Q: The target is a bacterial DUF1801 domain-containing protein: MALREIILEFDAEISEAWKYRMPFFLFRQKMFCYLWIDRKTRQPYIGIVEGGKLTHPALIRGSRARMKIIRIEPEKDIPIKTIYNVLEMAQRFYQ

The starting nanobody, numbered sequentially along its chain, is: QVQLVESGGGLVQAGGSLRLSCAASGFDSSENPVGWYRQAPGKEREFVAAIFVMLGLTYYADSVKGRFTISRDNAKNTVYLQMNSLKPEDTAVYYCAVGDGSVDRKGSGYDYWGQGTQVTVSS

Predicted structure:
């Protein structure tokens, strides 16, 4: 899956983990982001664990309490630059 | 409504193979991650393997990498766990479960487990 590889390539300190029966990625041993599917639209998305602390046009809160997501259009190229810009912003909340 | 039914357990000698099946109904098992977990007597339930078909993801616990393979048959809405080179320490009740997405947002996912199937590996 291209999304998995894109996230892993963002930073050498990112590792993958199976947590809460979900595909998580860790940065410095803390939950950083995850991958999921919107069941109604069948669109994949990247969940940003500290997303609630960020403001970015690509981040959507929806009905979430603290996390935000980046939606991935299945028929379009993956927006790697946008994804990396958001991940860089989120990274700043990690020691 | 949502139901998961495991089958394929049994008694096998060390070095042998078994294939477990997790038949899903009431949901499309490709849209949610489906995982296998196991519990030996006196131990906590542990993760074995998981598949999230729509995202193209598979995960394995270190103790089973290279020996176990998780897969899905779209036509039957069924997830399989092929277990090769079985060891006595693989003895456990094996459960399949669907991921519920609870971390993403409260109450929006599935949180369902099968009844379990016994796997016993004799030395």
């Amino acid at each position: 899956m291209a999304l998995r590889e894109i996230i892993l390539e963002f930073d050498a300190e990112i590792s993958e983990a199976w947590k809460y029966r979900m595909p998580f990625f860790l940065f410095r041993q803390k939950m950083f982001c995850y991958l999921w599917i919107d069941r109604k639209t069948r669109q994949p998305y990247i969940g940003i664990v500290e997303g609630g602390k960020l403001t970015h046009p690509a981040l959507i809160r929806g009905s979430r309490a603290r996390m935000k997501i980046i939606r991935i259009e299945p028929e379009k190229d993956i927006p790697i630059k946008t994804i990396y810009n958001v991940l860089e912003m989120a990274q700043r909340f990690y020691q | 409504q949502v139901q998961l039914v495991e089958s394929g357990g049994g008694l096998v000698q060390a070095g042998g193979s078994l294939r477990l099946s997790c038949a899903a109904s009431g949901f499309d098992s490709s849209e949610n991650p489906v995982g296998w977990y196991r519990q030996a007597p006196g131990k906590e339930r542990e993760f074995v393997a998981a598949i999230f078909v729509m995202l193209g993801l598979t995960y394995y616990a270190d103790s089973v990498k290279g020996r176990f393979t998780i897969s899905r048959d779209n036509a039957k809405n069924t997830v399989y766990l092929q277990m090769n080179s079985l060891k006595p320490e693989d003895t456990a009740v094996y459960y399949c479960a669907v991921g519920d997405g609870s971390v993403d947002r409260k109450g929006s996912g599935y949180d369902y487990w099968g009844q379990g199937t016994q796997v016993t590996v004799s030395s």

A: All structures and effects described here come from a prediction model, and real binding may differ.

Q: What does S108D do in the binder's CDR3?

A: Ser108 has no steady contact with the target. The swap is predicted to be advantageous and is carried forward. Asp108 only grazes the target's Arg39, but their opposite charges may attract enough to outweigh the lost contact between binder Met54 and target Arg42.

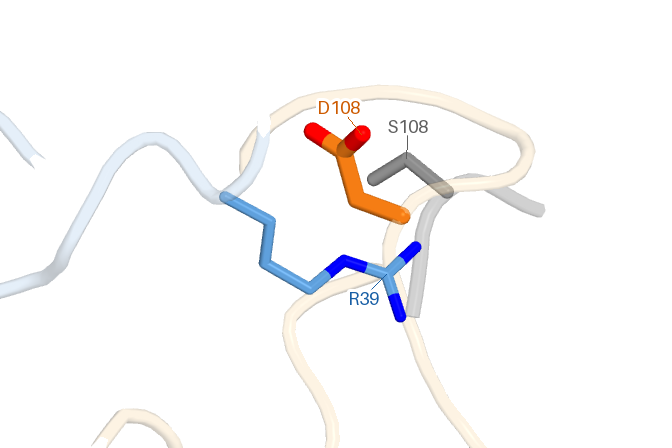
S108D beside target Arg39, with the old side chain gray, the new one orange and target residues blue. The close-ups each come from a single predicted structure, whose polar contacts are dashed; a bond that most other predictions lack is treated as absent in the text.

Q: And S102D, in the same loop?

A: Ser102 also lacks a steady partner. Predicted binding is greatly reduced relative to the best design so far, and the swap is dropped. The nanobody cannot be placed reliably, so no contacts explain the loss.

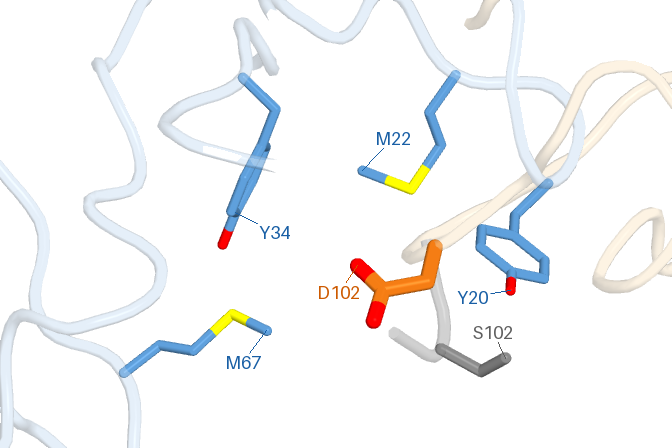
S102D overlaid on the earlier pose, with target Tyr20, Met22, Tyr34 and Met67.

Q: What about G99T?

A: Gly99, in CDR3, brushes the target's Arg21 and Trp36. This swap is predicted to be damaging. Threonine rests against both, but Arg21 loses its contact with binder Tyr37 and its hydrogen bond to the binder's Val98 backbone. The added side chain may displace better interactions.

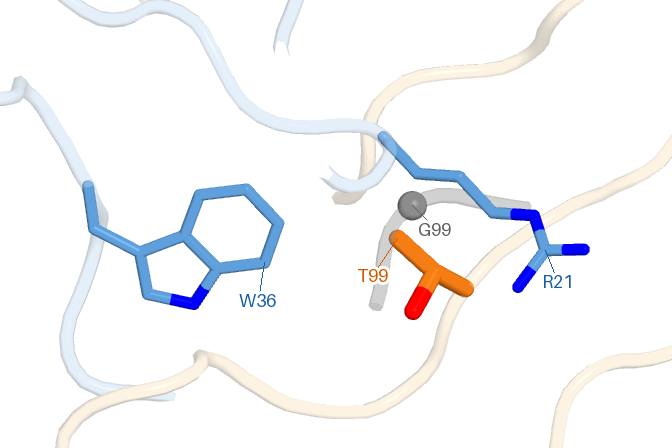
G99T with target Arg21 and Trp36.

Q: How does L55I fare in CDR2?

A: Leu55 nestles against the target's Leu35, Trp36, Ile37 and Pro44. Predicted binding is sharply reduced, and no dependable complex emerges. Isoleucine is also hydrophobic but branches closer to the backbone, suggesting that this patch of strand selects for shape.

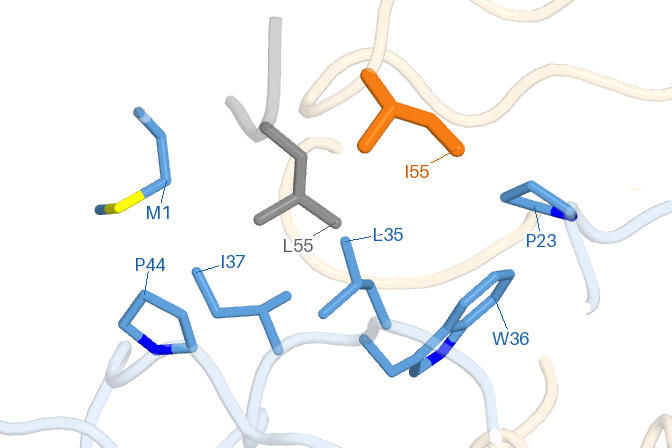
L55I with target Leu35, Trp36, Ile37 and Pro44.

Q: What happens with E31F in CDR1?

A: Glu31 lies against the target's Arg42 and forms a salt bridge with it. Predicted binding is greatly improved, so E31F joins S108D in the best design so far. Phe31 still contacts Arg42, and binder Arg105 gains a hydrogen bond to target Tyr45. An aromatic face may suit this arginine's flat, charged end better than an acid does.

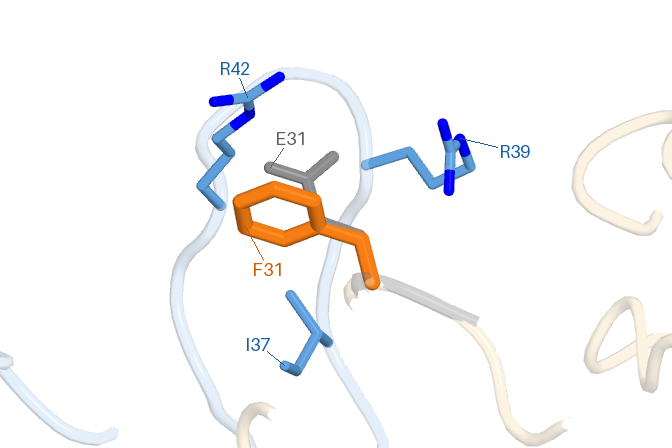
E31F with target Ile37, Arg39 and Arg42.

Q: What about a ring in CDR3, with G99W?

A: Gly99 makes only glancing contact with target Arg21 and Trp36. With tryptophan, predicted binding is reduced. The ring leans on Arg21, and binder Asp100 gains a salt bridge to target Arg39, but binder Tyr37 loses its Arg21 contact and its hydrogen bond to target Trp18. The bulk probably disturbs that framework contact.

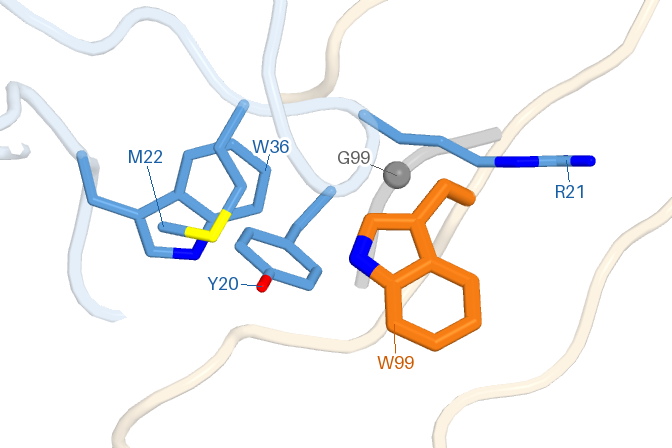
G99W with target Tyr20, Arg21, Met22 and Trp36.

Q: And L57V?

A: Leu57, in CDR2, spans the target's helical Arg4 and its strand residue Pro23. Shortening it is predicted to be damaging. Valine keeps Arg4 but loses Pro23, apparently lacking the reach for both.

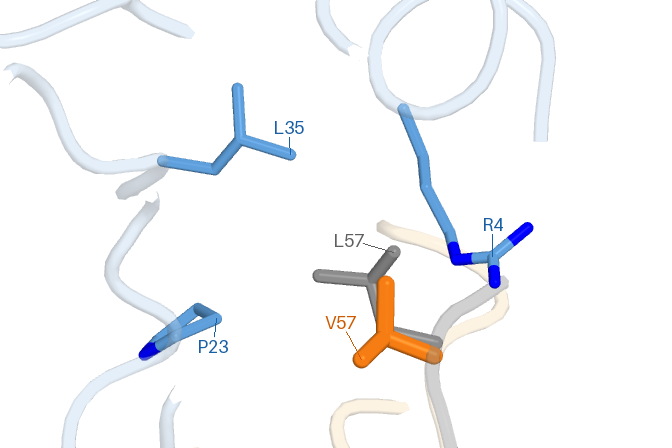
L57V with target Arg4, Pro23 and Leu35.

Q: What does L55E do?

A: Leu55 covers the target's Leu35, Trp36, Ile37 and Pro44. The swap is predicted to be severely damaging, leaving the binder's placement uncertain. Burying a charge on this nonpolar patch is probably costly. Taken with isoleucine, this suggests that both leucine's oiliness and its shape matter.

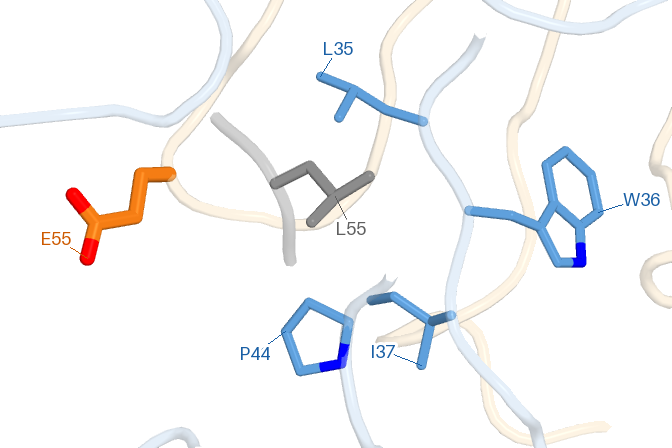
L55E overlaid on the earlier pose, with target Leu35, Trp36, Ile37 and Pro44.

Q: How about Y110W in CDR3?

A: Tyr110 rests against the target's Arg39. Predicted binding is heavily reduced, with no trustworthy arrangement to inspect. The larger ring may not fit, or the tyrosine hydroxyl may help shape the loop.

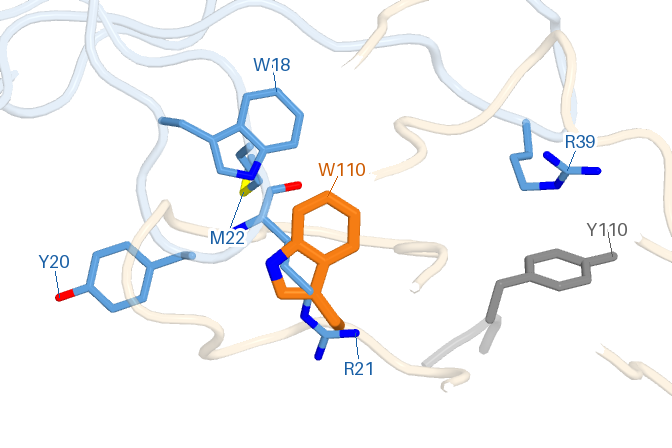
Y110W overlaid on the earlier pose, with target Trp18, Tyr20, Arg21, Met22 and Arg39.

Q: What comes of Y59R in CDR2?

A: Tyr59 contacts the target's Glu16, Trp18 and Pro23. Arginine is predicted to be tolerated, though it is not carried forward. It keeps those partners, adding a salt bridge to Glu16 and a hydrogen bond to the target's Ala17 backbone. These gains may be offset by the like charge of nearby target Arg4, and by binder Met54 and Leu55 losing touch with target Ile37.

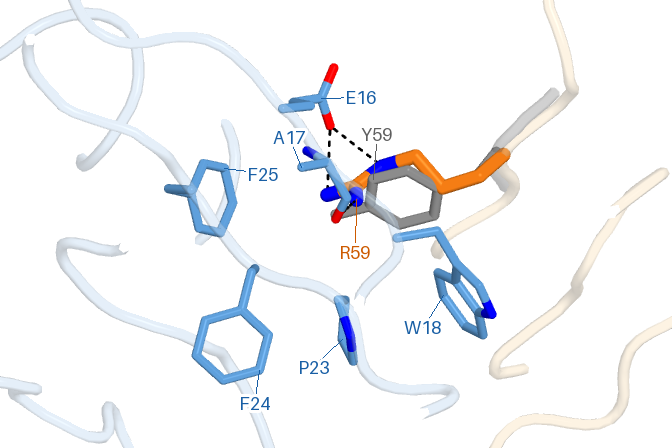
Y59R with target Glu16, Ala17, Trp18 and Pro23.

Q: And A50V?

A: Ala50, in CDR2, sits against the target's Trp18. Predicted binding is greatly reduced. Valine still meets Trp18, but the binder shifts, and its Pro33 comes away from target Trp18 and Trp36. New CDR3 contacts do not compensate. There seems to be room for only a small side chain.

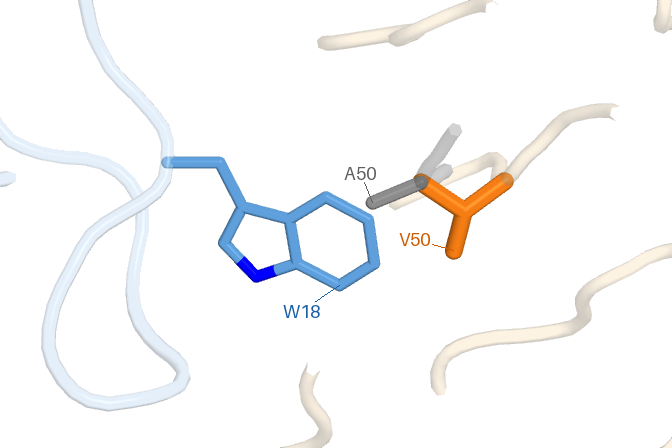
A50V with target Trp18.

Q: What about F31D?

A: Phe31 lies along the target's Arg42. This swap is predicted to be highly damaging. Asp31 and binder Asp28 both form salt bridges with Arg42, yet target Arg39 loses its hold on binder Asn32 and Asp108. Both acids at position 31 trail phenylalanine, suggesting that ring packing is worth more here than charge pairing.

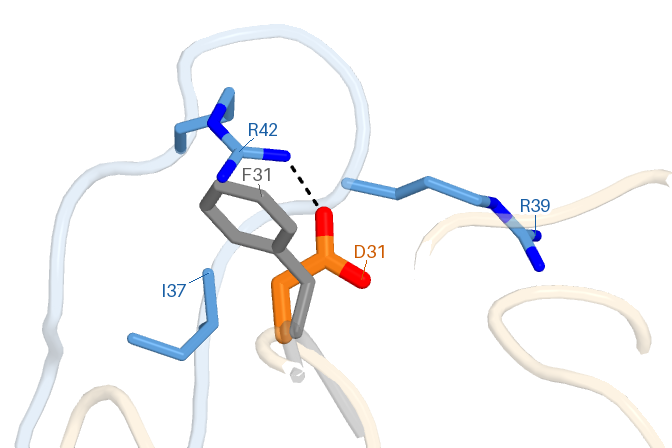
F31D with target Ile37, Arg39 and Arg42.

Q: How does the design with D108Q fare?

A: In the best design so far, Asp108 presses against the target's Arg39. Predicted binding is steeply reduced, and the complex is no longer well defined. Neutral serine and glutamine both fall short of aspartate, consistent with a useful negative charge.

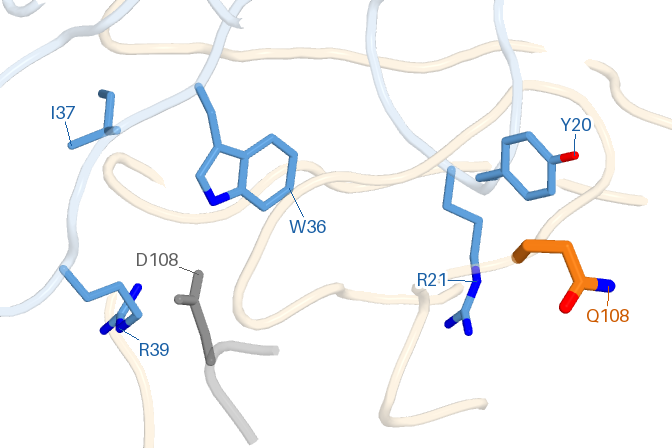
D108Q overlaid on the earlier pose, with target Arg21, Trp36 and Arg39.

Q: What does P33F do in CDR1?

A: Pro33 tucks against the target's Trp18 and Trp36. Phenylalanine is predicted to be very damaging and yields no reliable placement. Its ring may crowd the tryptophans, or the loop may need proline's rigidity.

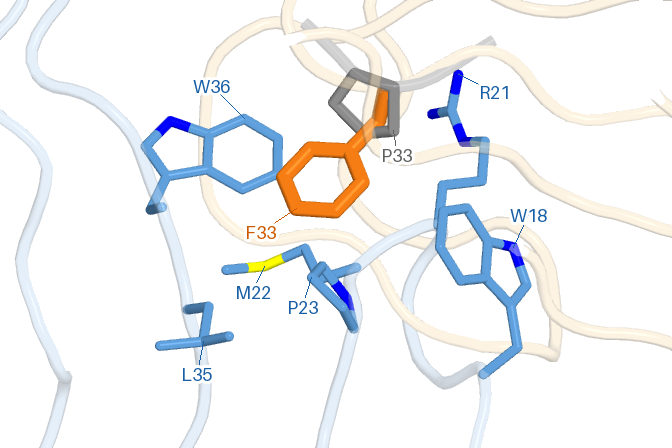
P33F overlaid on the earlier pose, with target Trp18, Pro23 and Trp36.

Q: And next door, N32Y?

A: Asn32 hydrogen-bonds to the target's Arg39. Predicted binding is reduced. Tyrosine merely skims Arg39, and binder Asp108 leaves that arginine while gaining a hydrogen bond to target Tyr45. A looser grip on Arg39 is the likely cost.

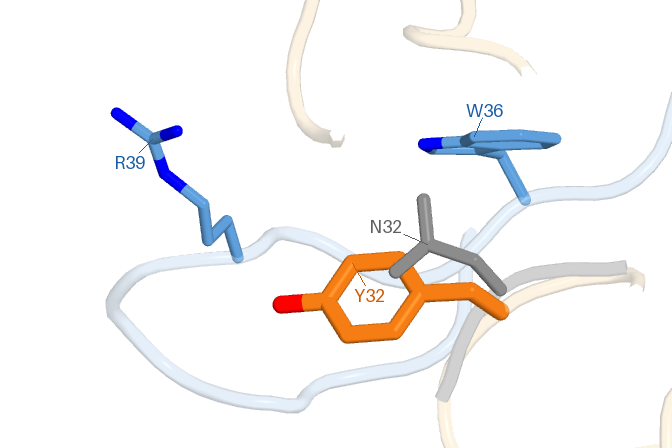
N32Y with target Trp36 and Arg39.

Q: What happens with G99A?

A: Gly99 lightly touches target Arg21 and Trp36. Alanine is predicted to be strongly damaging. It touches them just as lightly, and despite gains elsewhere, the binder's Asn32, Val98 and Arg105 lose hydrogen bonds to the target. Since small, branched and bulky replacements all lose, glycine's backbone freedom may matter more than size.

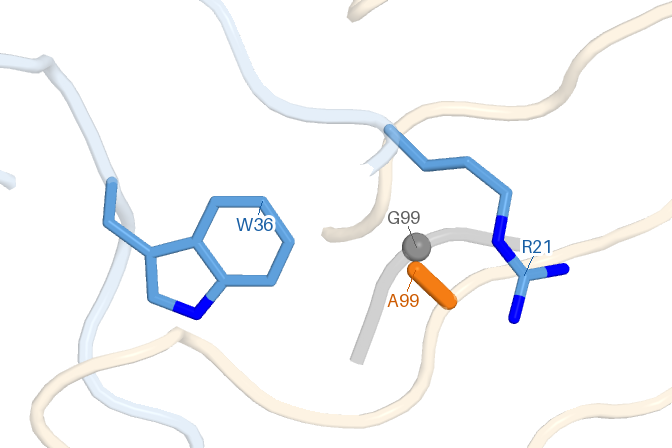
G99A with target Arg21 and Trp36.

Q: What about Y112R in CDR3?

A: Tyr112 only just reaches the target's Arg21. Predicted binding is essentially unchanged, and the swap is not kept. Arginine makes the same faint contact, so this position probably contributes little.

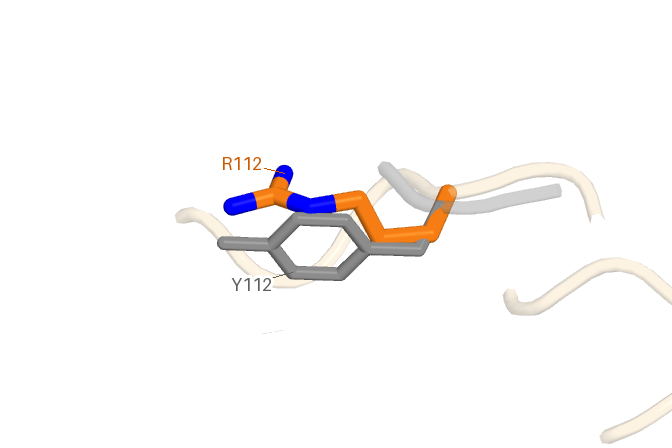
Y112R, with no target residue close enough to be drawn.

Q: Which design is best overall?

A: The one carrying E31F and S108D, whose modelled interface is confident and whose predicted binding is greatly improved over the start: QVQLVESGGGLVQAGGSLRLSCAASGFDSSFNPVGWYRQAPGKEREFVAAIFVMLGLTYYADSVKGRFTISRDNAKNTVYLQMNSLKPEDTAVYYCAVGDGSVDRKGDGYDYWGQGTQVTVSS

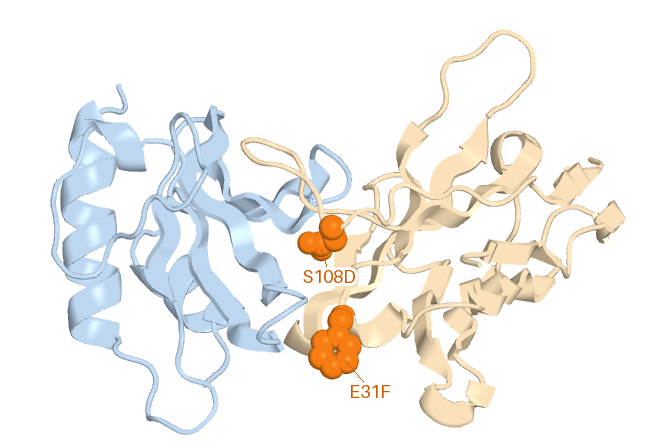
The whole complex, with the target pale blue, the binder pale orange, and binder Phe31 and Asp108 as orange spheres.

Q: What does this target want from a binder?

A: The predictions favor a close fit on the target's hydrophobic strands: compact Pro33 and Ala50 against target Trp18, Leu55 on the patch around target Trp36, and Leu57 reaching target Pro23.

The target's arginines call for different partners. Arg42 is best served by an aromatic ring at binder position 31, and Arg39 by the binder's polar Asn32, acidic Asp108 and aromatic Tyr110. Arg21 meets the binder's Tyr37, Asp111 and Val98 backbone, with glycine preferred at position 99.

Binder positions 59 and 112 accept arginine without benefit. The predictions argue against extra bulk at 32, 33, 50, 99 or 110, acids at 31, 55 or 102, and early-branching replacements for Leu55 or Leu57. They also caution against valuing a new salt bridge without checking which contacts it displaces.